The target was KikA, a protein of the IncN plasmid, here from Burkholderia; the sequence used may represent only one domain of it.

Target sequence: MKIRMLSLAAIVLAAAVSGQAEAKDNNDACGAILCLVGEAMGQGGGRACTPYLAKYFAIQVFHHGFSASRTASARRDFLNQCSSGDPAQKSLIDSRYGSKRDGP

The binder was a nanobody of 117 residues, numbered sequentially along its chain rather than by an antibody scheme.

Starting sequence: QVQLQESGGGLVEAGGSLRLSCLGSGLFSSLLAVGWFRQAPGKEREFVASIFFAGGTTNYADSVKGRFTISRDNAKNTVYLQMSSLKPEDTAVYYCAGLDGSPSFVWGQGTQVTVSS

This is the structural model for those sequences.
Amino acid sequence: MKIRMLSLAAIVLAAAVSGQAEAKDNNDACGAILCLVGEAMGQGGGRACTPYLAKYFAIQVFHHGFSASRTASARRDFLNQCSSGDPAQKSLIDSRYGSKRDGP
Amino acid sequence: QVQLQESGGGLVEAGGSLRLSCLGSGLFSSLLAVGWFRQAPGKEREFVASIFFAGGTTNYADSVKGRFTISRDNAKNTVYLQMSSLKPEDTAVYYCAGLDGSPSFVWGQGTQVTVSS
């Protein structure tokens, strides 16, 4: 039985597909959580957080006009691409920002 | 892009203390925030603590509040996680991660912490 190399190759391939993998932390989502928690606590990350906040608030869902509930659900799905993110922080972000059409 | 390296992990008895270090290289002065995360065997990686550099605001997961302290030393390009009152549940690989001004969010390689009962 000499098939030890196949397991390493499979692991490497999984690691290489980082940007779209649901099982891996999406750095845009992880950065967004950090930045949005800072906003919620009254201390933003300044210019470095601008693209992360922009990505989060650019998620808008329309269904016969702006849909706050569908938007909040889509934003929650985005934050969950950071599987390492704290559930309490995700809930805080959802409650403060999830249904808002525009960012702060 | 900044590069991060954790150190200070090891084996410690329950109730003990340990200090982790997250050393930044290159662009450390451009870092705006650092977070510590951990991954226990068979579990998803989870948030532990974070610090924003501009105002020094810190945040902690509920499971570590009162036991862990995040701090920084800009002269040494280092962020620390001081862990006290360690429990077997704290056993994990600990990762630091940083948000820099380029912007990017980057992960360190991880350091093992093992808390024996």
């Amino acid at each position: 039985m000499k098939i030890r190399m196949l397991s390493l190759a499979a692991i490497v391939l999984a690691a290489a597909v980082s940007g779209q993998a649901e099982a891996k932390d999406n750095n845009d989502a992880c950065g967004a959580i950090l930045c949005l928690v800072g906003e919620a606590m009254g201390q933003g990350g300044g210019r470095a957080c601008t693209p992360y906040l922009a990505k989060y608030f650019a998620i808008q869902v329309f269904h016969h006009g702006f849909s706050a509930s569908r938007t909040a659900s889509a934003r929650r799905d985005f934050l969950n691409q950071c599987s390492s993110g704290d559930p309490a922080q995700k809930s805080l972000i959802d409650s403060r920002y999830g249904s808002k059409r525009d960012g702060p | 892009q900044v590069q991060l390296q954790e150190s200070g992990g090891g084996l410690v008895e329950a109730g003990g203390s340990l200090r982790l270090s997250c050393l930044g290289s290159g662009l450390f002065s451009s870092l705006l925030a650092v977070g510590w995360f951990r991954q226990a065997p068979g579990k998803e990686r989870e948030f532990v603590a974070s610090i924003f550099f501009a105002g020094g605001t810190t945040n902690y997961a509920d499971s570590v509040k009162g036991r862990f302290t995040i701090s920084r030393d800009n002269a040494k390009n280092t962020v620390y996680l001081q862990m006290s009152s360690l429990k077997p549940e704290d056993t994990a690989v600990y990762y630091c991660a940083g948000l820099d001004g380029s912007p990017s969010f980057v992960w360190g390689q991880g350091t093992q912490v093992t808390v024996s009962s």

The site on the target comprised helical residues, including N27, C30, G31, L34, G38, A48, P51 and Y52, and loop residues at D25, G42 to G45 and S83 to D86. All structures and binding changes described here were computed, and none was observed experimentally. The starting design had no reliably modelled pose. Each trial was made on the baseline, the best design up to that point, and compared with it.

## Trial 1: A54N

A54N, in CDR2, was predicted to be advantageous and became the baseline. The complex now had a credible pose, with the asparagine grazing target Q43 and G44. A small amide plausibly suits this polar, glycine-rich loop, although such light contact did not fully explain the gain.

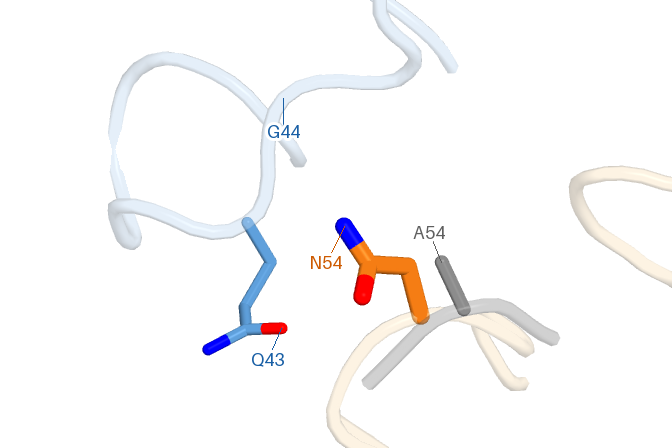
A54N beside target Q43 and G44, with the old side chain gray, the new one orange and target residues blue. Dashes in these pictures mark polar contacts in a single prediction; a bond that most other predictions lack is treated as absent in the text.

## Trial 2: F52L+G101I

With F52L+G101I, in CDR2 and CDR3 respectively, predicted binding was essentially unchanged, and the baseline stayed. Binder F52 had rested against target L34 and G38, whereas leucine only brushed them and Q43. Position 101 remained at the fringe of target A48. Binder N54 gained packing on target G45, which may have offset the looser fit.

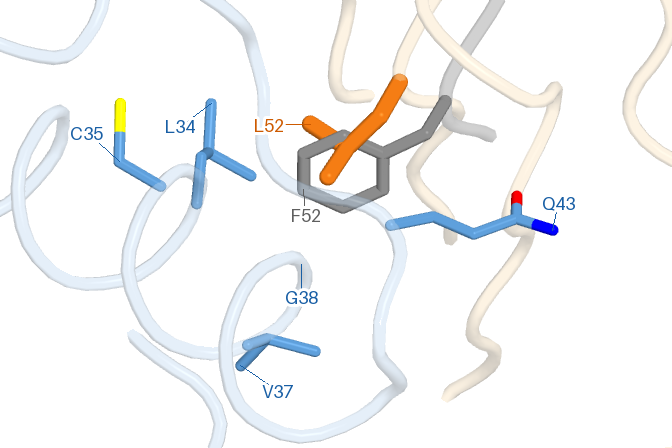
F52L near target L34, C35, V37, G38 and Q43.

## Trial 3: F52Y+G55R

Predicted affinity rose with F52Y+G55R, both in CDR2, and the pair was carried forward. Tyrosine kept the ring's packing on target L34 and G38, extended it to Q43, and added hydrogen bonding to the backbone of L34 and G38. Arginine lay against target Q43, which glycine had hardly reached, and bonded to the G42 backbone. Binder A33 and L99 also settled onto target L34, and P103 onto A48. Both replacements supplied donors for accessible backbone, but their contributions could not be separated.

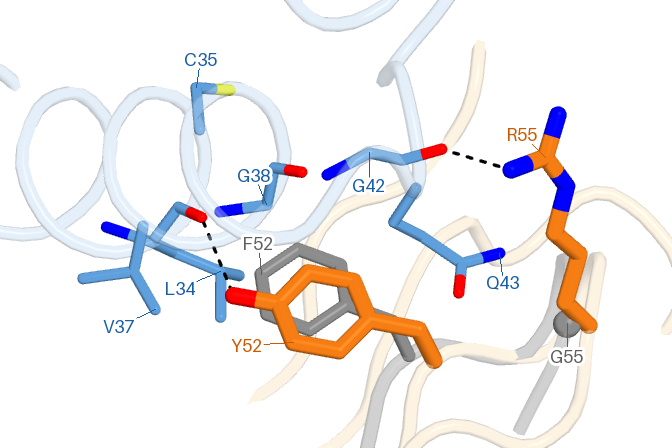
F52Y+G55R with target L34, C35, V37, G38, G42 and Q43.

## Trial 4: S104L+F105W

The CDR3 pair S104L+F105W was predicted to be severely damaging and was discarded. No dependable pose remained. Binder S104 had only skimmed target Y52, but F105 had packed against target N27, C30, G31 and L34, with its backbone bonded to N27 and Y52. Tryptophan may have been too bulky there, though the leucine could also have contributed.

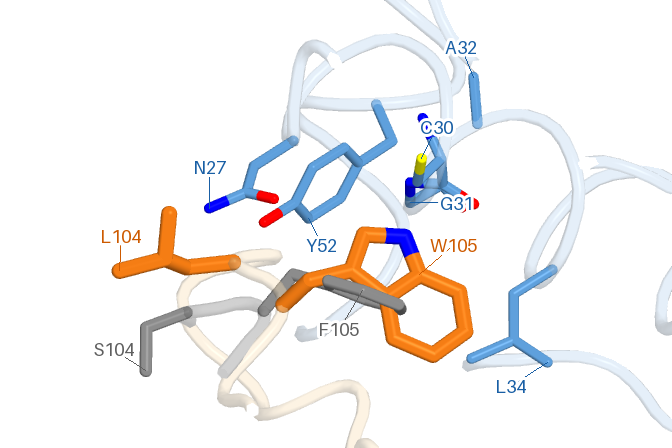
S104L+F105W superimposed on the earlier pose, with target N27, C30, G31, A32, L34 and Y52.

## Trial 5: D100S

D100S, in CDR3, was predicted to be tolerated without benefit and was not kept. Aspartate had grazed target A48, and serine grazed both A48 and Y52. Binder S104 gained a backbone hydrogen bond to target Y52, while P103 lost its packing on A48. The acidic group appeared dispensable.

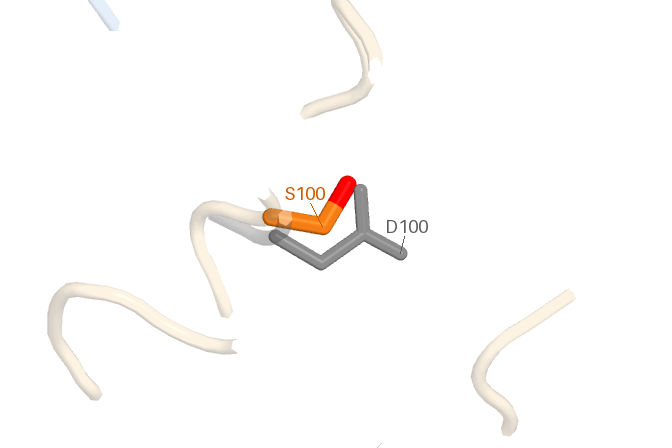
D100S, with the old binder placed on the new pose and no target residue near enough to draw.

## Trial 6: R55K+L99K

Predicted binding was sharply reduced by R55K+L99K, in CDR2 and CDR3, so the baseline stood. The model no longer placed the binder with confidence. Binder R55 had engaged target G42 and Q43, and L99 had packed against target L34 and Y52. Burying a charge in place of leucine was a likely cost, but lysine also offers fewer hydrogen bonds than arginine, and either replacement could have been responsible.

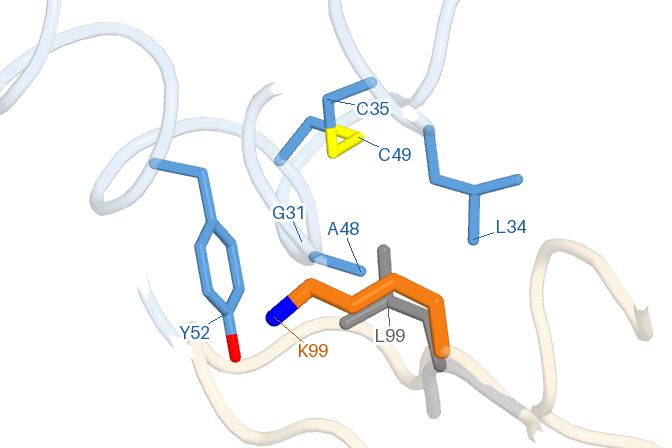
L99K superimposed on the earlier pose, among target G31, L34, C35, A48, C49 and Y52.

## Trial 7: F105R

F105R, in CDR3, was expected to hurt greatly and was rejected. With the phenyl ring gone from target N27, C30, G31 and L34, no convincing pose was found. This single replacement isolated the importance of position 105: a flexible, charged side chain apparently could not substitute for a flat, nonpolar one against this helix.

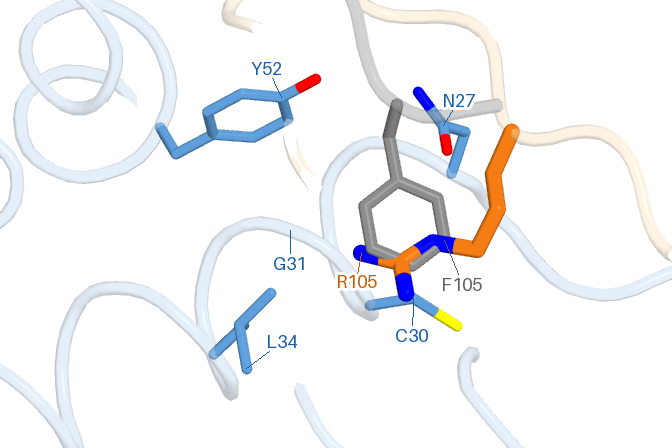
F105R with target N27, C30, G31, L34 and Y52.

## Trial 8: Y52V

Predicted affinity fell steeply with Y52V in CDR2, which was dropped. The binder's tyrosine had packed on target L34, G38 and Q43 and bonded to the helix backbone; the valine variant had no settled pose. Short and branched, valine probably could not span this surface, and it has no hydroxyl to donate a hydrogen bond.

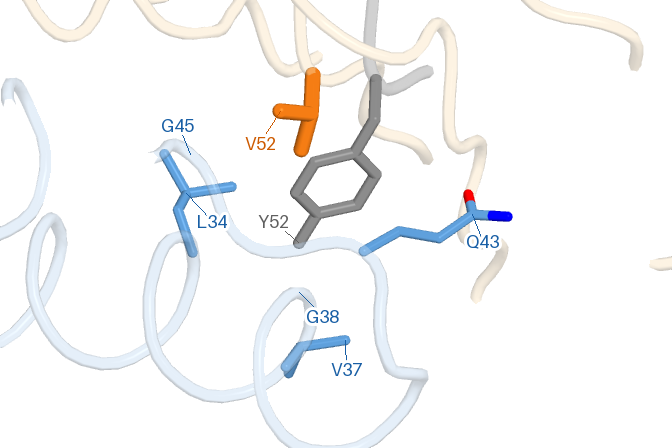
Y52V with target L34, V37, G38, Q43 and G45.

## Trial 9: S104R

S104R, in CDR3, improved predicted binding and joined the baseline. Serine and arginine alike made only glancing contact with target Y52, so the contacts did not account for the improvement.

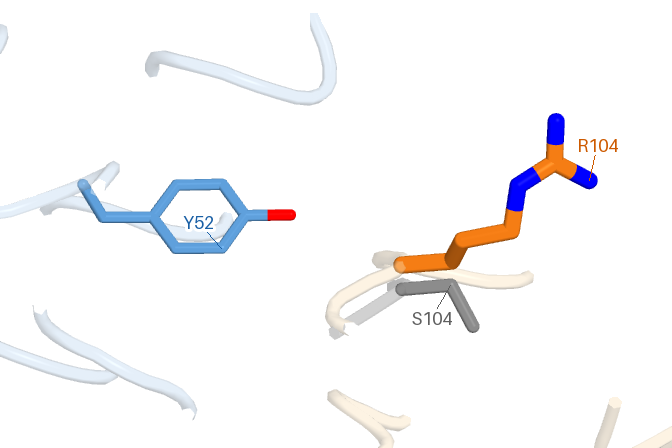
S104R beside target Y52.

## Trial 10: N54Y

The CDR2 replacement N54Y was predicted to be damaging and was not adopted. By this stage binder N54 formed a hydrogen bond to the backbone of target G44. Tyrosine lost that bond and merely brushed Q43 and G44, suggesting that a short amide fitted this loop better than a large ring.

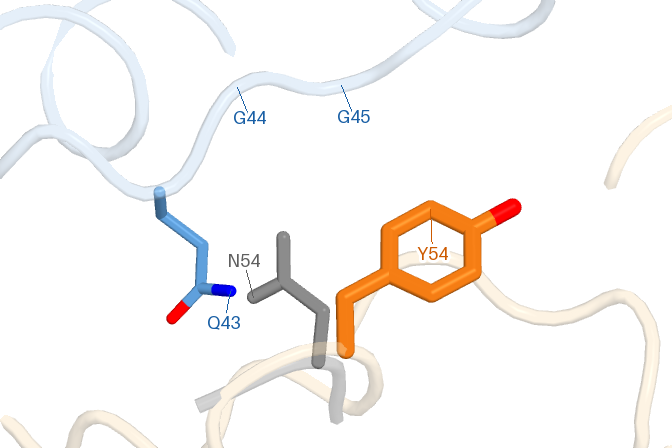
N54Y near target Q43, G44 and G45.

## Trial 11: Y52F+N54S

Y52F+N54S, both in CDR2, greatly reduced predicted binding, and the baseline was retained. Phenylalanine still packed on target L34, G38 and Q43, but lost V37 and the backbone hydrogen bonding. Serine bonded to target Q43 instead of the G44 backbone. Binder L32 also took over from P103 in packing on target A48. Losing bonds to the target backbone at both positions was a plausible cause, though neither replacement was tested alone.

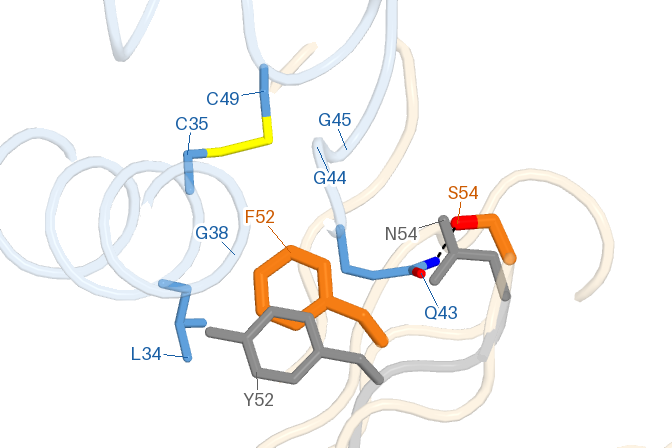
Y52F+N54S with target L34, C35, G38, Q43, G44, G45 and C49.

## Trial 12: Y52D+P103T

Y52D+P103T, in CDR2 and CDR3, was expected to hurt badly and was set aside. The pose became uncertain. Binder Y52 had covered target L34, V37, G38 and Q43, and P103 had covered target A48, P51 and Y52. Aspartate is poorly suited to facing backbone carbonyls, and threonine lacks proline's rigidity, so both may have contributed.

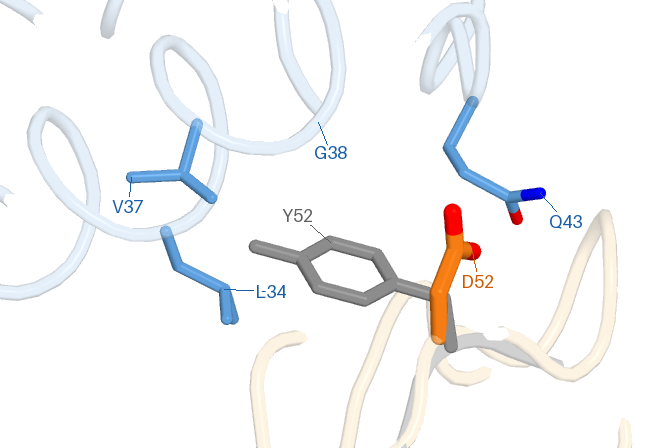
Y52D superimposed on the earlier pose, with target L34, V37, G38 and Q43.

## Trial 13: D100W+P103Y

Predicted affinity fell with the CDR3 pair D100W+P103Y, which was not retained. Tryptophan, like aspartate, scarcely reached target A48. Tyrosine at 103 made a backbone hydrogen bond to target Y52 but gave up proline's packing on A48, P51 and Y52. A new bond from the binder T57 backbone to target Q43 evidently did not compensate. The extra aromatic bulk brought no new packing.

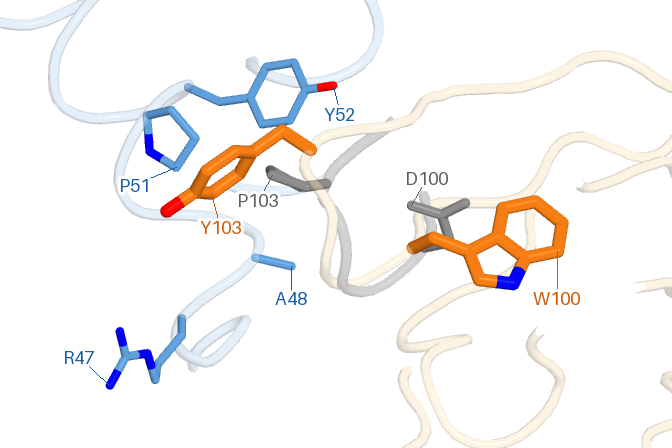
D100W+P103Y with target R47, A48, P51 and Y52.

## Trial 14: L32F

L32F, in CDR1, was expected to help and became part of the baseline. Leucine had packed only on target G45, whereas phenylalanine spread across C35, Q43, G44, G45 and C49. Glycines leave the backbone exposed, which probably let the flat ring lie close. The gain came despite binder P103 losing its packing on target Y52.

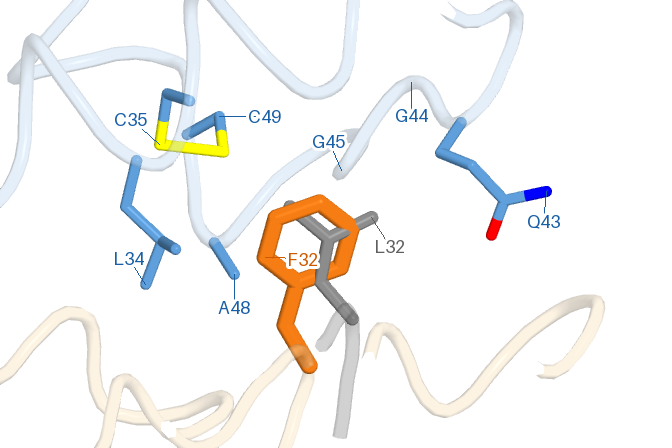
L32F among target L34, C35, Q43, G44, G45, A48 and C49.

## Trial 15: G101S

G101S, in CDR3, left predicted binding about the same and was not carried forward. Either residue made only marginal contact with target A48. As with the earlier isoleucine, a side chain here found little to engage.

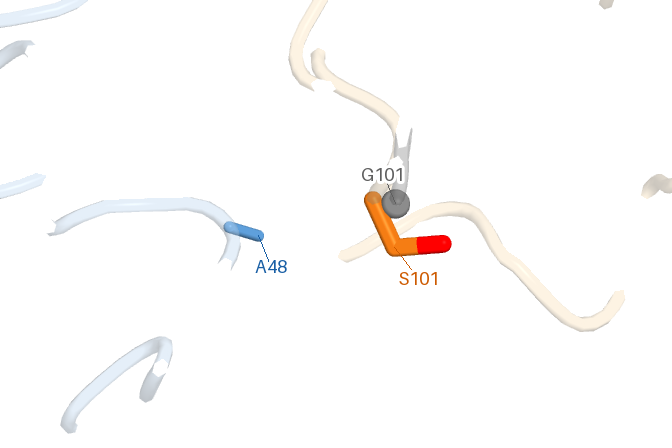
G101S beside target A48.

## Trial 16: A33S+S50G

A33S+S50G, in CDR1 and CDR2, was predicted to be damaging, leaving the baseline in place. Serine at 33 packed on target L34 as alanine had, and position 50 had no persistent contact before or after. Binder F32 gained packing on target L34 and P103 on target Y52, but F105 lost its backbone bond to that tyrosine. A hydroxyl beside leucine, or a more flexible CDR2, might have been the cost.

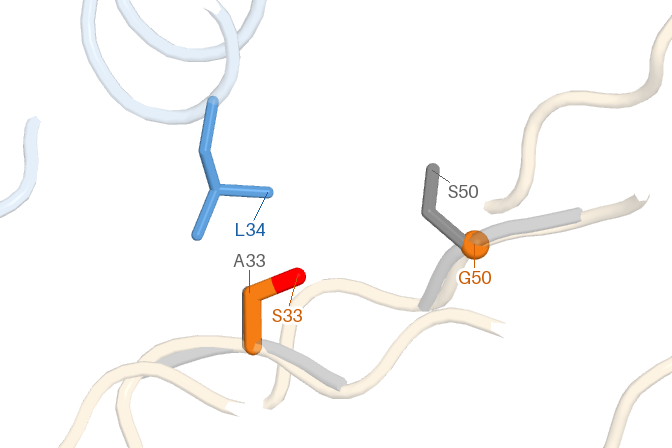
A33S+S50G with target L34.

## Trial 17: F28L+D100G

Predicted binding was improved by F28L+D100G, in CDR1 and CDR3, and both replacements were kept. Position 28 had no lasting target contact in either form, and position 100 still only grazed target A48. Binder F105, however, gained packing on target Y52. An indirect adjustment of the loops was possible, but could not be assigned to either replacement.

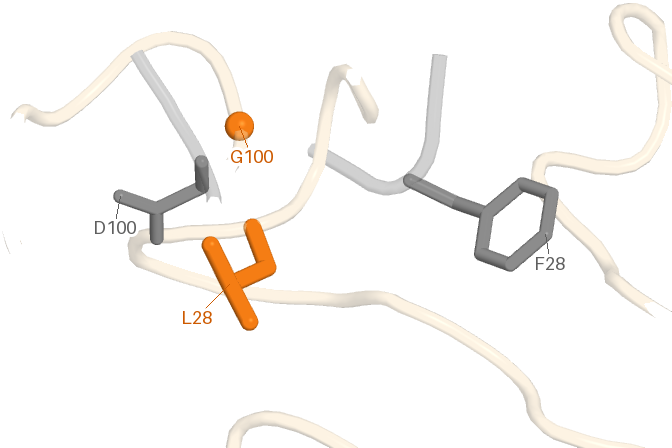
F28L+D100G, with no target residue near enough to draw.

## Trial 18: F105R

On this later baseline, F105R in CDR3 was again predicted to be severely damaging and was rejected. This time a pose survived, with arginine forming a salt bridge to target D25. Of the ring's packing on target N27, C30, G31, L34 and Y52, only that on C30 remained. Binder P103 also left target A48 and P51, and R45 lost its backbone bond to target S84. The salt bridge and a few gains elsewhere apparently could not repay these losses.

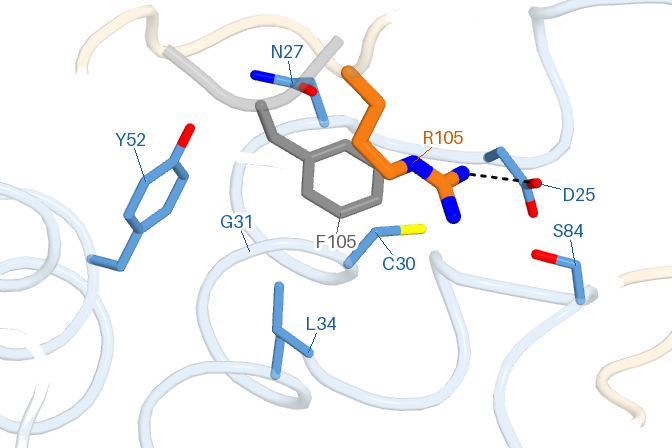
F105R with target D25, N27, C30, G31, L34, Y52 and S84.

## Trial 19: A33I

A33I, in CDR1, was predicted to be tolerated but no better, so alanine stayed. Isoleucine added packing on target C35 to that on L34, while binder F32 lost target C49 and binder Y52 lost target V37. The larger side chain seemed to gain contact at its neighbours' expense.

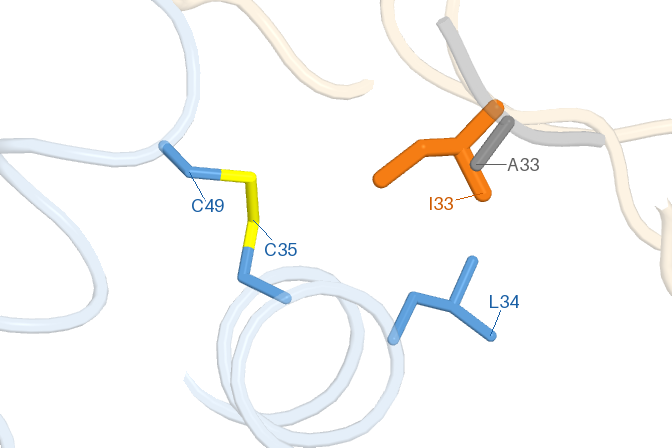
A33I with target L34, C35 and C49.

## The resulting design

The best design was the baseline from trial 17, carrying F28L+L32F+F52Y+A54N+G55R+D100G+S104R. Its predicted binding was far better than that of the start, and its interface was modelled with confidence.

Final sequence: QVQLQESGGGLVEAGGSLRLSCLGSGLLSSLFAVGWFRQAPGKEREFVASIYFNRGTTNYADSVKGRFTISRDNAKNTVYLQMSSLKPEDTAVYYCAGLGGSPRFVWGQGTQVTVSS

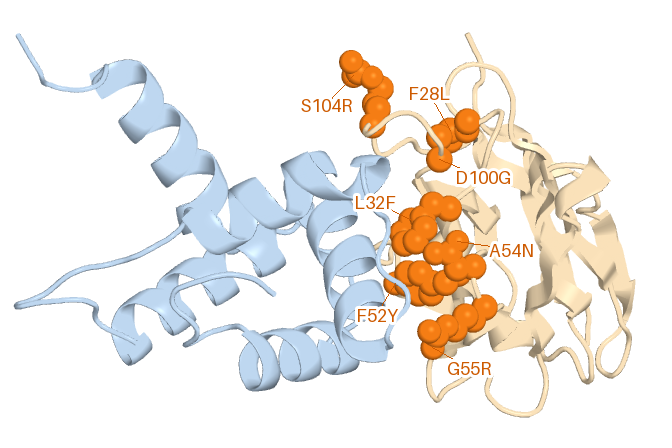
The whole final complex, with the target pale blue, the binder pale orange and side chains that differ from the start as orange spheres.

## What the target favored

The predictions favored flat, nonpolar side chains against the target's helices and glycine-rich loop. Binder F105 covered target N27, C30, G31, L34 and Y52, flanked by L99 and a compact P103, while F32 lay across target Q43 to G45 and C49. Tyrosine was preferred at binder position 52, combining packing with hydrogen bonding to the backbone of target L34 and G38.

Polar CDR2 residues suited the target loop, with R55 and T57 engaging Q43. Binder N54 was also favored, although its bond to target G44 was not among the final contacts. The framework added contacts that were never varied: binder R45 paired with target D25, W107 met target D25 and N27, and F37, R45 and F47 gathered around target S84.

The predictions argued against arginine at binder position 105, valine at 52 and tyrosine at 54. Evidence from paired replacements also cautioned against lysine at 99, aspartate at 52, tryptophan at 105 and loss of proline at 103. Positions 100 and 101 were more permissive, and added bulk there or at 33 brought no predicted benefit.